Designing a minibinder against a four helix bundle protein from Bdellovibrionales

The most distinctive residue of this site is a phenylalanine, the only aromatic side chain in a patch otherwise made of aliphatic, polar and charged residues. The target is a four helix bundle protein from Bdellovibrionales, and the sequence used may be a single domain of it.

Target sequence: MARSKHLKIYQDAYHFTRELYRIKLKLPKALKYDLGEQISSSALRMLKGVVVANGSKNKNSSLQVVTLEIEVIWVFLRMLLDLQGISKGEFNLLSERLVEISKQNNNWRSWAKKVDTAVEIV

The phenylalanine is F76. Near it on the target lie V72, V75, M79 and L83, which offer a greasy surface. Elsewhere the site carries L68 and V65, the acids E69, E71 and D82, the base R45, and a polar stretch that includes N58, S61 and Q64. A binder therefore has to cover hydrophobic surface and also satisfy charged and polar groups around it.

The binder is a minibinder of 70 residues, and two of its helices face the target.

Starting sequence: DLSDREVDALTDAFNRLAEIYEEAADNLLAFVEASADDPTEESGDRILEYVRFLRRQARRMRWLADRLRQ

Co-folded model of the target and the binder:
């Protein structure tokens, strides 16, 4: 676990998860217990996927989980913006952070696929 | 205080989430079954539980979409 905290993707995902949790706490009741809970839970599963991937020899399934949760988070972010649960400024900032996490995850998945292919051949 | 346009947008979003969860569950299960690496009960059980969770989430999203239409 100490090794995960040194990964840039872990740091970015952790900070993103904290920001979503703080946003959830400020949401009106109508949004907090449905959309707020859903997006923060997806962010926690994303962070868990990063931690599990870091500790696994075969990273493909855990990084697939990270990809899935990022896709789900995008939909919930848009819902929160459309329902005025977050500001346009908050949406833009969170979107920039999520893009950076997604890029790192895509790079990591590409690396993991190459390693698996080499192992299967040998 | 939701307009008809907002209800339509939310309904479409929940149905899209259901599709995302359903596709992810199917893809993850297929990926694990195709993998020759150690499919031990510990790893397989966690993945199968996550697949079940994704399918429950898909049903929940479709229920929310249907409820908005009523």
């Amino acid at each position: 676990m100490a090794r995960s905290k040194h990964l840039k993707i872990y740091q970015d995902a952790y900070h993103f998860t904290r920001e979503l949790y703080r946003i959830k706490l400020k949401l009106p009741k109508a949004l907090k217990y449905d959309l707020g809970e859903q997006i923060s839970s997806s962010a926690l599963r994303m962070l868990k996927g990063v931690v599990v991937a870091n500790g696994s020899k075969n990273k493909n399934s855990s990084l697939q989980v990270v990809t899935l949760e990022i896709e789900v988070i995008w939909v919930f972010l848009r819902m929160l913006l459309d329902l005025q649960g977050i500001s346009k400024g908050e949406f833009n900032l969170l979107s920039e952070r999520l893009v950076e996490i997604s890029k790192q995850n895509n790079n990591w998945r590409s690396w993991a696929k190459k390693v698996d292919t080499a192992v299967e051949i040998v | 205080d939701l307009s008809d346009r907002e209800v339509d947008a939310l309904t479409d979003a929940f149905n899209r989430l259901a599709e995302i969860y359903e596709e992810a569950a199917d893809n993850l299960l297929a990926f694990v079954e195709a993998s020759a690496d150690d499919p031990t009960e510990e790893s397989g059980d966690r993945i199968l539980e996550y697949v079940r969770f994704l399918r429950r989430q898909a049903r929940r999203m479709r229920w929310l979409a249907d409820r908005l239409r009523q």

In the starting model, helix 1 of the binder lays L10, A13, F14, L17, I20, Y21, A24 and F31 against the target. L17 sits on V72, V75 and F76, while A24 rests on L68. Helix 2 adds Y50, F53, L54 and Q57, with Y50 touching V65 and L68 and hydrogen bonding to E69. No binder described here has been made or tested in a laboratory; the structures are computed, and so are the effects on binding.

Each design below changes the template, meaning the best-ranked design so far. A substitution is carried forward only when the text says so.

Design 1. The substitution is Q57E, in helix 2 of the binder. It ranks worse than the template in the prediction, so Q57 stays. In the template, Q57 hydrogen bonds to the target's Q38. Glutamate is nearly the same size as glutamine but brings a negative charge. The model of this variant is too uncertain to show where E57 goes, so the contacts do not explain the drop.

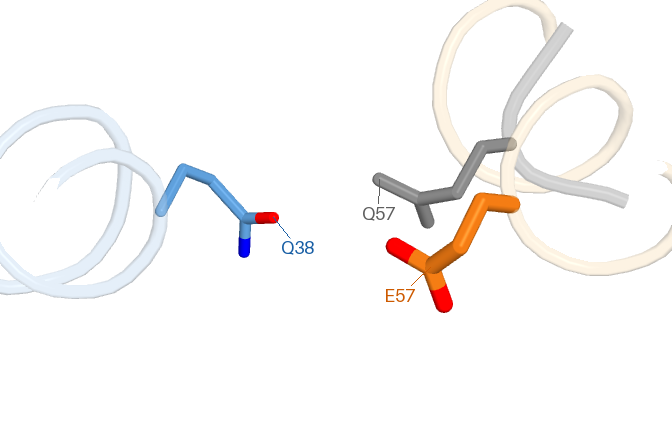
Q57E beside the target's Q38, with the old side chain in gray, the new one in orange and the target residue in blue. Each close-up shows one of several predicted models, with close polar atoms joined by dashes; some don't hold up in repeat predictions, and the text doesn't count them.

Design 2. Two substitutions come together here: L17E in helix 1 and F53L in helix 2. The pair is predicted to be strongly deleterious, and the template is kept. L17 lies against V72, V75 and F76 of the target, and F53 against R45. The variant has no reliable pose, so neither new side chain can be placed. A likely contributor is the charge that E17 would bring to a hydrophobic surface, but this design cannot separate that from the loss of the aromatic ring at position 53.

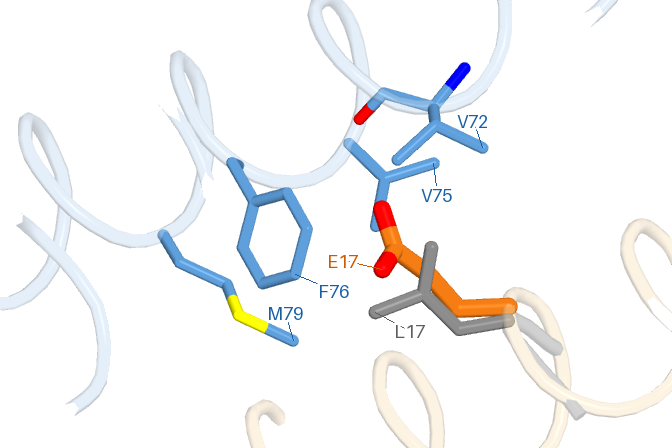
L17E laid onto the earlier design's pose, with V72, V75, F76 and M79 of the target.

Design 3. Y50L replaces a tyrosine in the middle of the binder's helix 2. It comes out far behind the template in the prediction, and Y50 remains. That tyrosine does two jobs in the template: it covers V65 and L68 and it hydrogen bonds to E69 of the target. Leucine is hydrophobic enough for the first job but has no polar group for the second. Losing the hydroxyl may therefore be part of the cost, although the model gives no trustworthy position for L50.

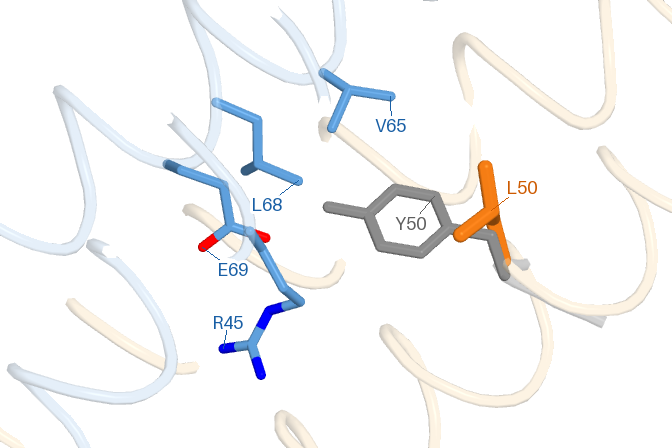
Y50L laid onto the earlier design's pose, with R45, V65, L68 and E69 of the target.

Design 4. L28M alters a residue toward the end of helix 1 in the binder. It ranks better than the template in the prediction and is carried forward. L28 makes no lasting contact with the target, whereas M28 lies against Q64 and V65. Methionine is also hydrophobic, but its side chain is longer and more flexible. The gain plausibly comes from that extra reach, which brings an idle position into the interface.

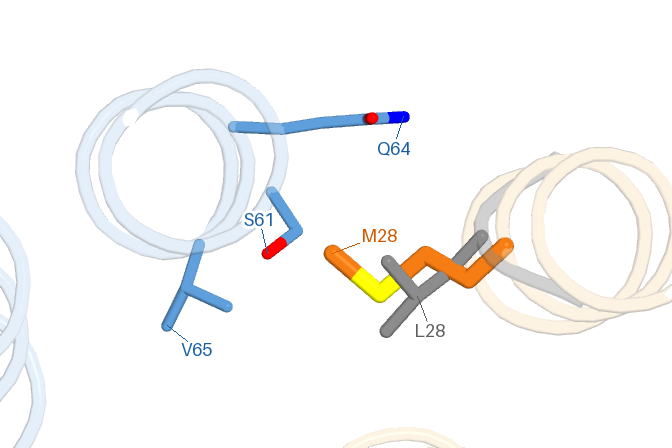
L28M near S61, Q64 and V65 of the target.

Design 5. A24V enlarges a small residue in helix 1, on the template that now contains M28. The result is expected to be a much weaker binder, and A24 is retained. In the template, A24 sits directly against the target's L68. Valine is just as nonpolar, so polarity is not the issue; its added bulk may be, if the helix lies close to the target here. The variant's pose is not dependable enough to show a clash or a shift.

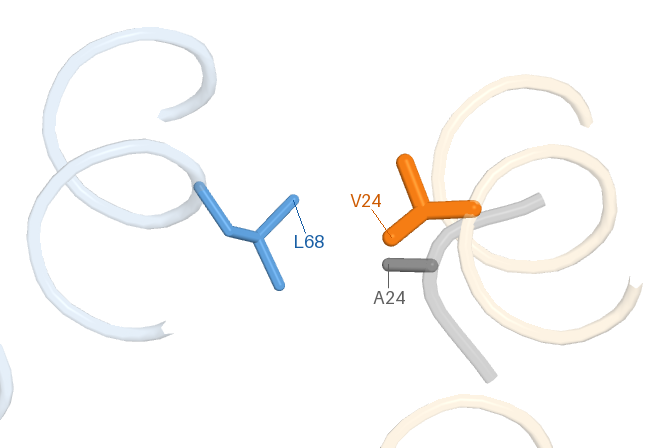
A24V facing L68 of the target.

Design 6. Y50F returns to position 50 in helix 2 and keeps the aromatic ring while removing the hydroxyl. It is predicted to be strongly deleterious, so the tyrosine stays. Y50 in the template touches V65 and L68 and hydrogen bonds to E69. Phenylalanine could still cover the two hydrophobic residues but cannot make that hydrogen bond. The inference is that the hydroxyl matters at this position, which also fits the leucine variant. No confident model of F50 exists to confirm it.

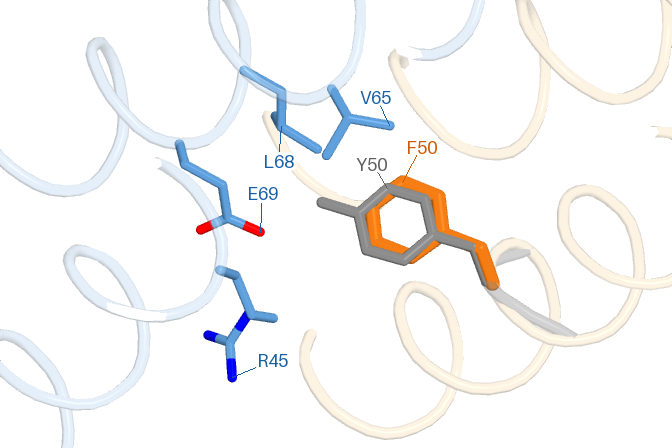
Y50F laid onto the earlier design's pose, with R45, V65, L68 and E69 of the target.

Design 7. A9Y and A13G are made together, one helical turn apart in helix 1. The pair comes out ahead of the template in the prediction, and both substitutions are carried forward. A9 makes no steady contact, but Y9 covers M79, D82 and L83 and hydrogen bonds to D82. A13 touches M79, while G13 only grazes it. Elsewhere, E6 gains contact with L83, L10 with L35 and R46 with V52. Tyrosine suits a spot that mixes greasy residues with an acid, which may explain the gain, but the pair leaves the two contributions unseparated.

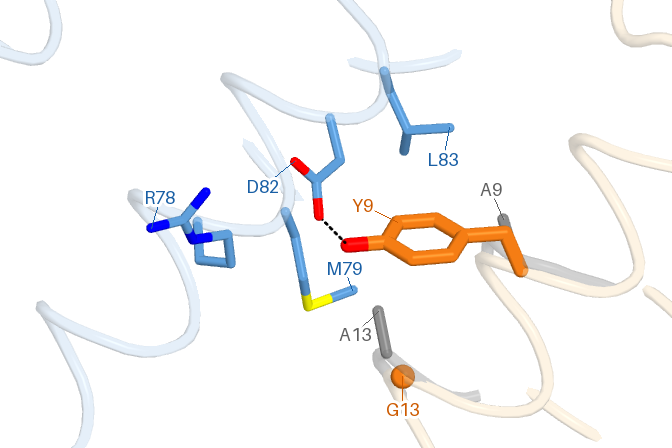
A9Y and A13G, with the old binder laid onto the new pose, near R78, M79, D82 and L83 of the target.

Design 8. A24F puts a large aromatic at the helix 1 position where valine was tried. It ranks far worse than the template in the prediction, and A24 is kept. The new side chain does find partners: F24 touches Q64 as well as L68, and Y21 also reaches L68. Meanwhile M28 loses Q64, F31 loses S61 and R46 loses V52. A side chain this large may push neighboring contacts out of place, so bulk remains the simplest inference for both variants at this position.

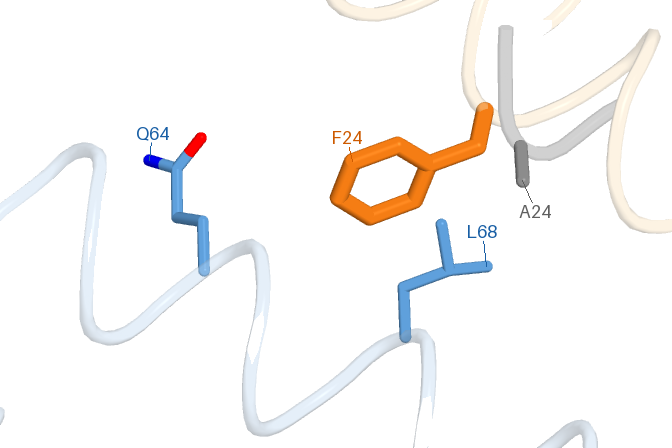
A24F beside Q64 and L68 of the target.

Design 9. L17F in helix 1 is combined with D38H in the loop between the binder's helices. Together they are expected to give a much weaker binder, and neither is kept. In this template, L17 covers V75 and F76, while D38 only brushes N58. Phenylalanine is still hydrophobic but larger and more rigid than leucine, so fit may be a problem. That is tentative, because the histidine changes at the same time and the model places neither new residue reliably.

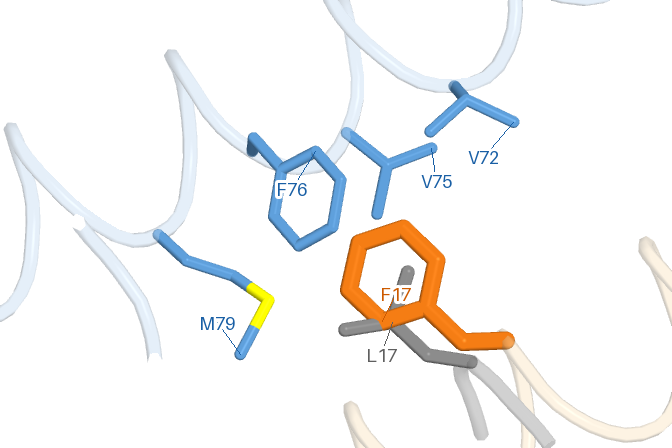
L17F near V72, V75, F76 and M79 of the target.

Design 10. R46I swaps a long, charged side chain in helix 2 for a shorter, branched hydrophobic one. It is predicted to be deleterious, though not among the largest losses, and R46 stays. The arginine lies along V52 of the target in the template; I46 makes no steady contact at all. Isoleucine would suit a valine chemically, so the likelier explanation is reach: the shorter side chain does not span the gap that arginine covers.

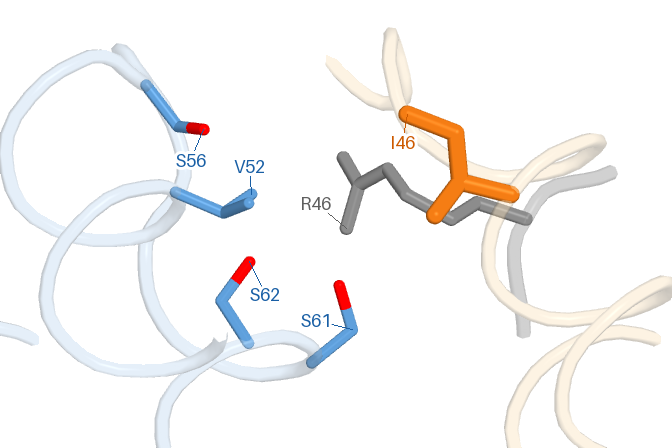
R46I near V52, S56, S61 and S62 of the target.

Design 11. Y9F in helix 1 is paired with M61F in helix 2. The double variant falls far behind the template in the prediction, which is left unchanged. Y9 touches M79, D82 and L83 and hydrogen bonds to D82; F9 keeps D82 and L83 but loses M79 and the hydrogen bond. At the other site, M61 rests on Q38, and F61 adds F76. Y21 gains R45 and L68, while F31 loses S61 and R46 loses V52. Loss of the hydroxyl facing D82 is a reasonable suspect, but M61F may share the blame.

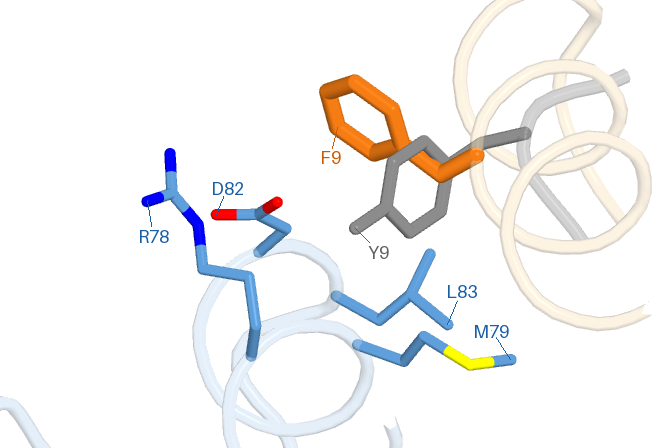
Y9F near R78, M79, D82 and L83 of the target.

Design 12. L54Y introduces a third tyrosine to the part of helix 2 that faces L68. It ranks far better than the template in the prediction and is carried forward. L54 touches only L68. Y54 covers V65, L68 and E69, and also hydrogen bonds to E69. Around it, Y21 gains a hydrogen bond to R45, R46 gains one to S56 and Y50 reaches S61, at the expense of M28 on Q64, F31 on S61 and R46 on V52. The likely advantage is a side chain that is both aromatic and polar, serving a greasy surface and an acid at once.

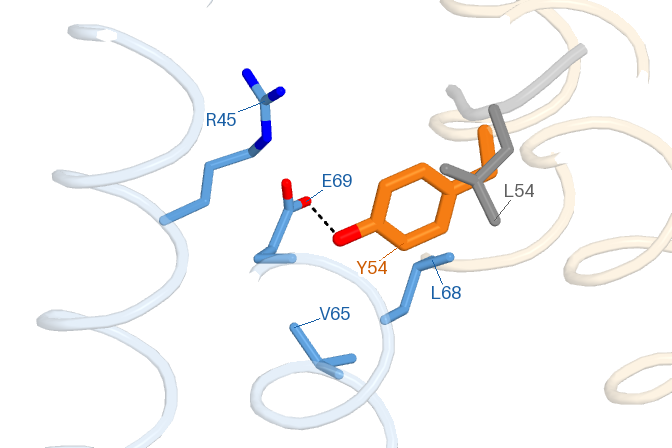
L54Y near R45, V65, L68 and E69 of the target.

Design 13. D37G removes a charged side chain from the loop between the binder's helices. It is predicted to be neutral, and the template keeps D37. Neither the aspartate nor the glycine makes any steady contact with the target. The simplest inference is that this side chain lies outside the working interface, so losing its charge costs little.

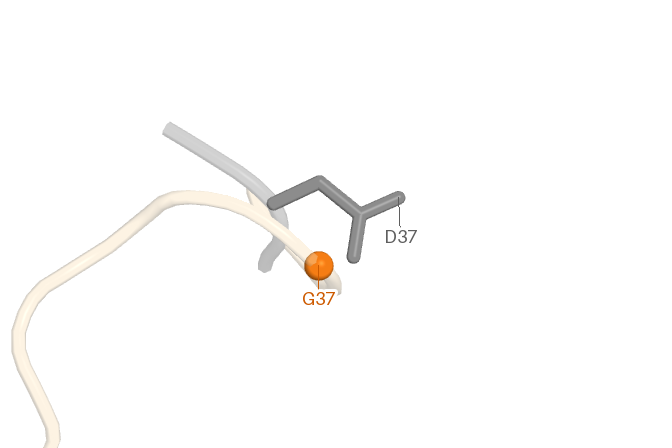
D37G in the binder's loop, with no target residue close enough to be drawn.

Design 14. V7R in helix 1 accompanies Q57E in helix 2, the latter now tried on a template with Y9, G13, M28 and Y54. The pair ranks level with the template in the prediction and is not adopted. Position 7 makes no steady contact before or after. Q57 only grazes Q38 and R45, while E57 forms a salt bridge with R45. Opposite charges make that pairing sensible, yet it brings no net predicted gain. The contacts do not show why, and V7R could be masking a small effect.

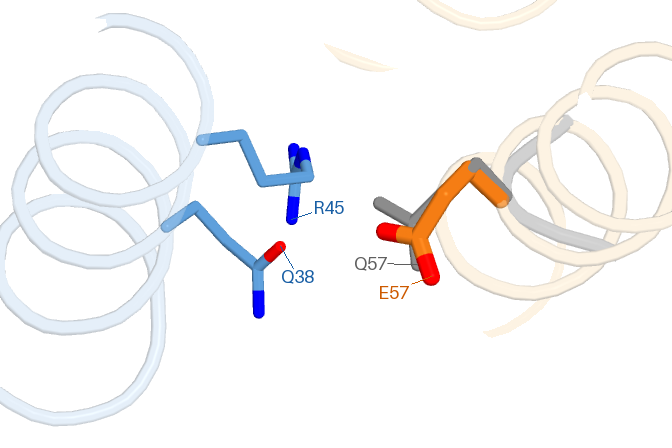
Q57E near Q38 and R45 of the target.

Design 15. G13A reverses one of the helix 1 substitutions already in the template, leaving Y9 in place. It is expected to be a much weaker binder, so G13 stays. Contact with the target partly increases: A13 and F14 both touch M79, and I20 touches E71. In exchange, L2 loses A30, F14 loses D34 and R46 loses its hydrogen bond to S56. The only local difference is a methyl group, so a tight fit around position 13 is a plausible inference, though the contacts alone do not account for so large a drop.

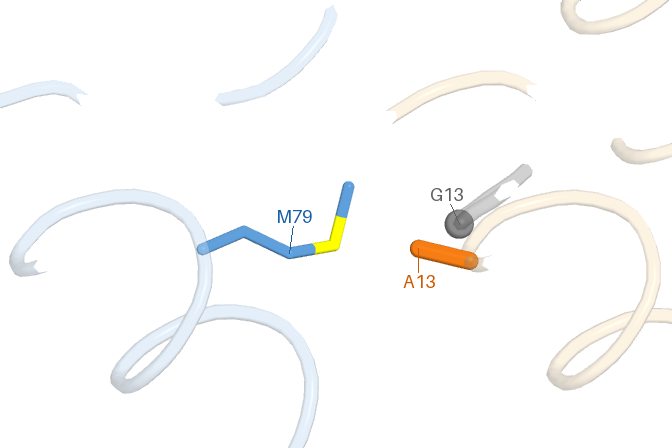
G13A facing M79 of the target.

Design 16. L17E is tested alone, at the center of helix 1's contact with the target. It comes out far behind in the prediction, and leucine is retained. L17 covers V72, V75 and F76 in the template. The variant again lacks a dependable pose, but this time no second substitution clouds the result. A negative charge set against such a nonpolar surface is the likely reason.

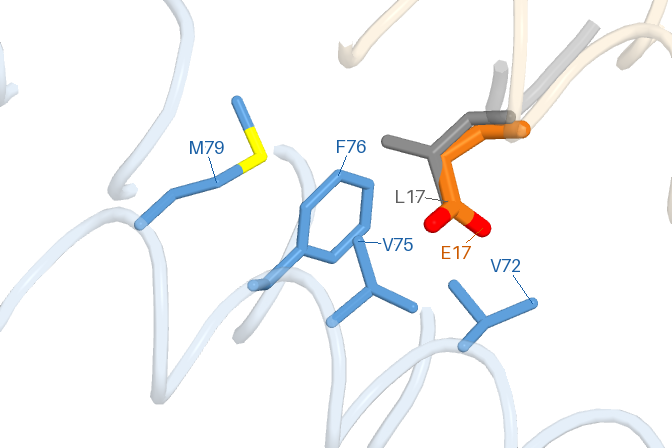
L17E near V72, V75, F76 and M79 of the target.

Design 17. E6Q neutralizes an acid near the start of helix 1 while keeping almost the same size. It is predicted to be neutral, and E6 stays in the template. Both side chains touch L83 of the target. Because that contact survives without the charge, size probably matters more than charge here.

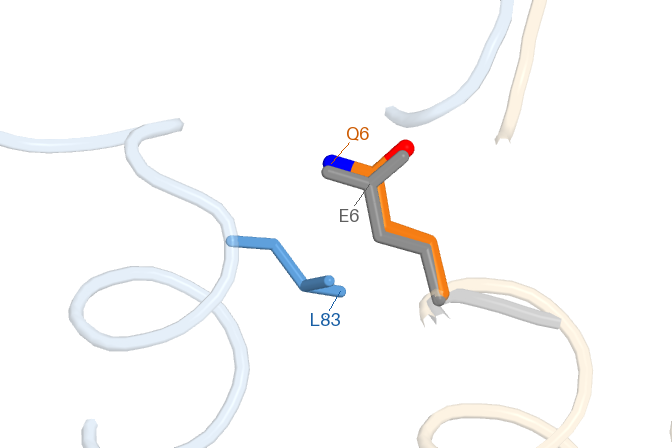
E6Q near L83 of the target.

The best-ranked design is the template set by design 12. It carries A9Y, A13G, L28M and L54Y, and it is predicted to be far better than the starting design.

Final sequence: DLSDREVDYLTDGFNRLAEIYEEAADNMLAFVEASADDPTEESGDRILEYVRFYRRQARRMRWLADRLRQ

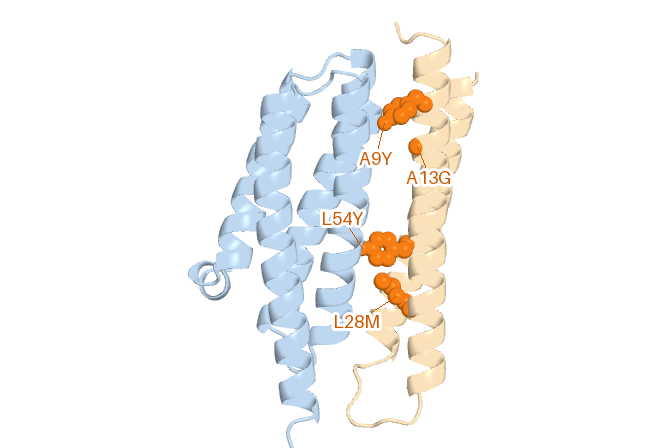
The whole final complex, with the target in pale blue, the binder in pale orange and the side chains that differ from the start as orange spheres.

What this target wants from a binder

The predictions favor a hydrophobic core flanked by tyrosines. At position 17, over V72, V75 and F76, they favor leucine. Glutamate is strongly disfavored there, even alone; phenylalanine also fared badly, but only alongside D38H.

Tyrosine suits places where greasy residues lie beside an acid. Y54 is the clearest case, covering V65 and L68 and hydrogen bonding to E69. Y9 plays a similar part with M79, L83 and D82, although its substitutions were always paired with others. Y50 should also stay: both leucine and phenylalanine fared far worse. Those tests predate Y54, which holds the hydrogen bond to E69 in the final model, while Y50 covers S61 and V65.

Small residues matter where helix 1 runs close to the target. The predictions favor alanine at position 24, against L68, and glycine at position 13, near M79, once Y9 is present. Extra bulk at either place is best avoided, even when it adds contacts.

Longer side chains help at the edges. Arginine at position 46 is favored over isoleucine, and in the final model it hydrogen bonds to S56. Methionine at position 28 was favored over leucine when introduced, although its contact with Q64 is later lost.

Positions 6 and 37 look tolerant of the single changes tried. Position 57 is less settled: glutamate ranked worse at first, then level on the later template alongside V7R, despite a salt bridge with R45. The broader lesson is that an added contact is worth having only if the rest of the interface can keep its place.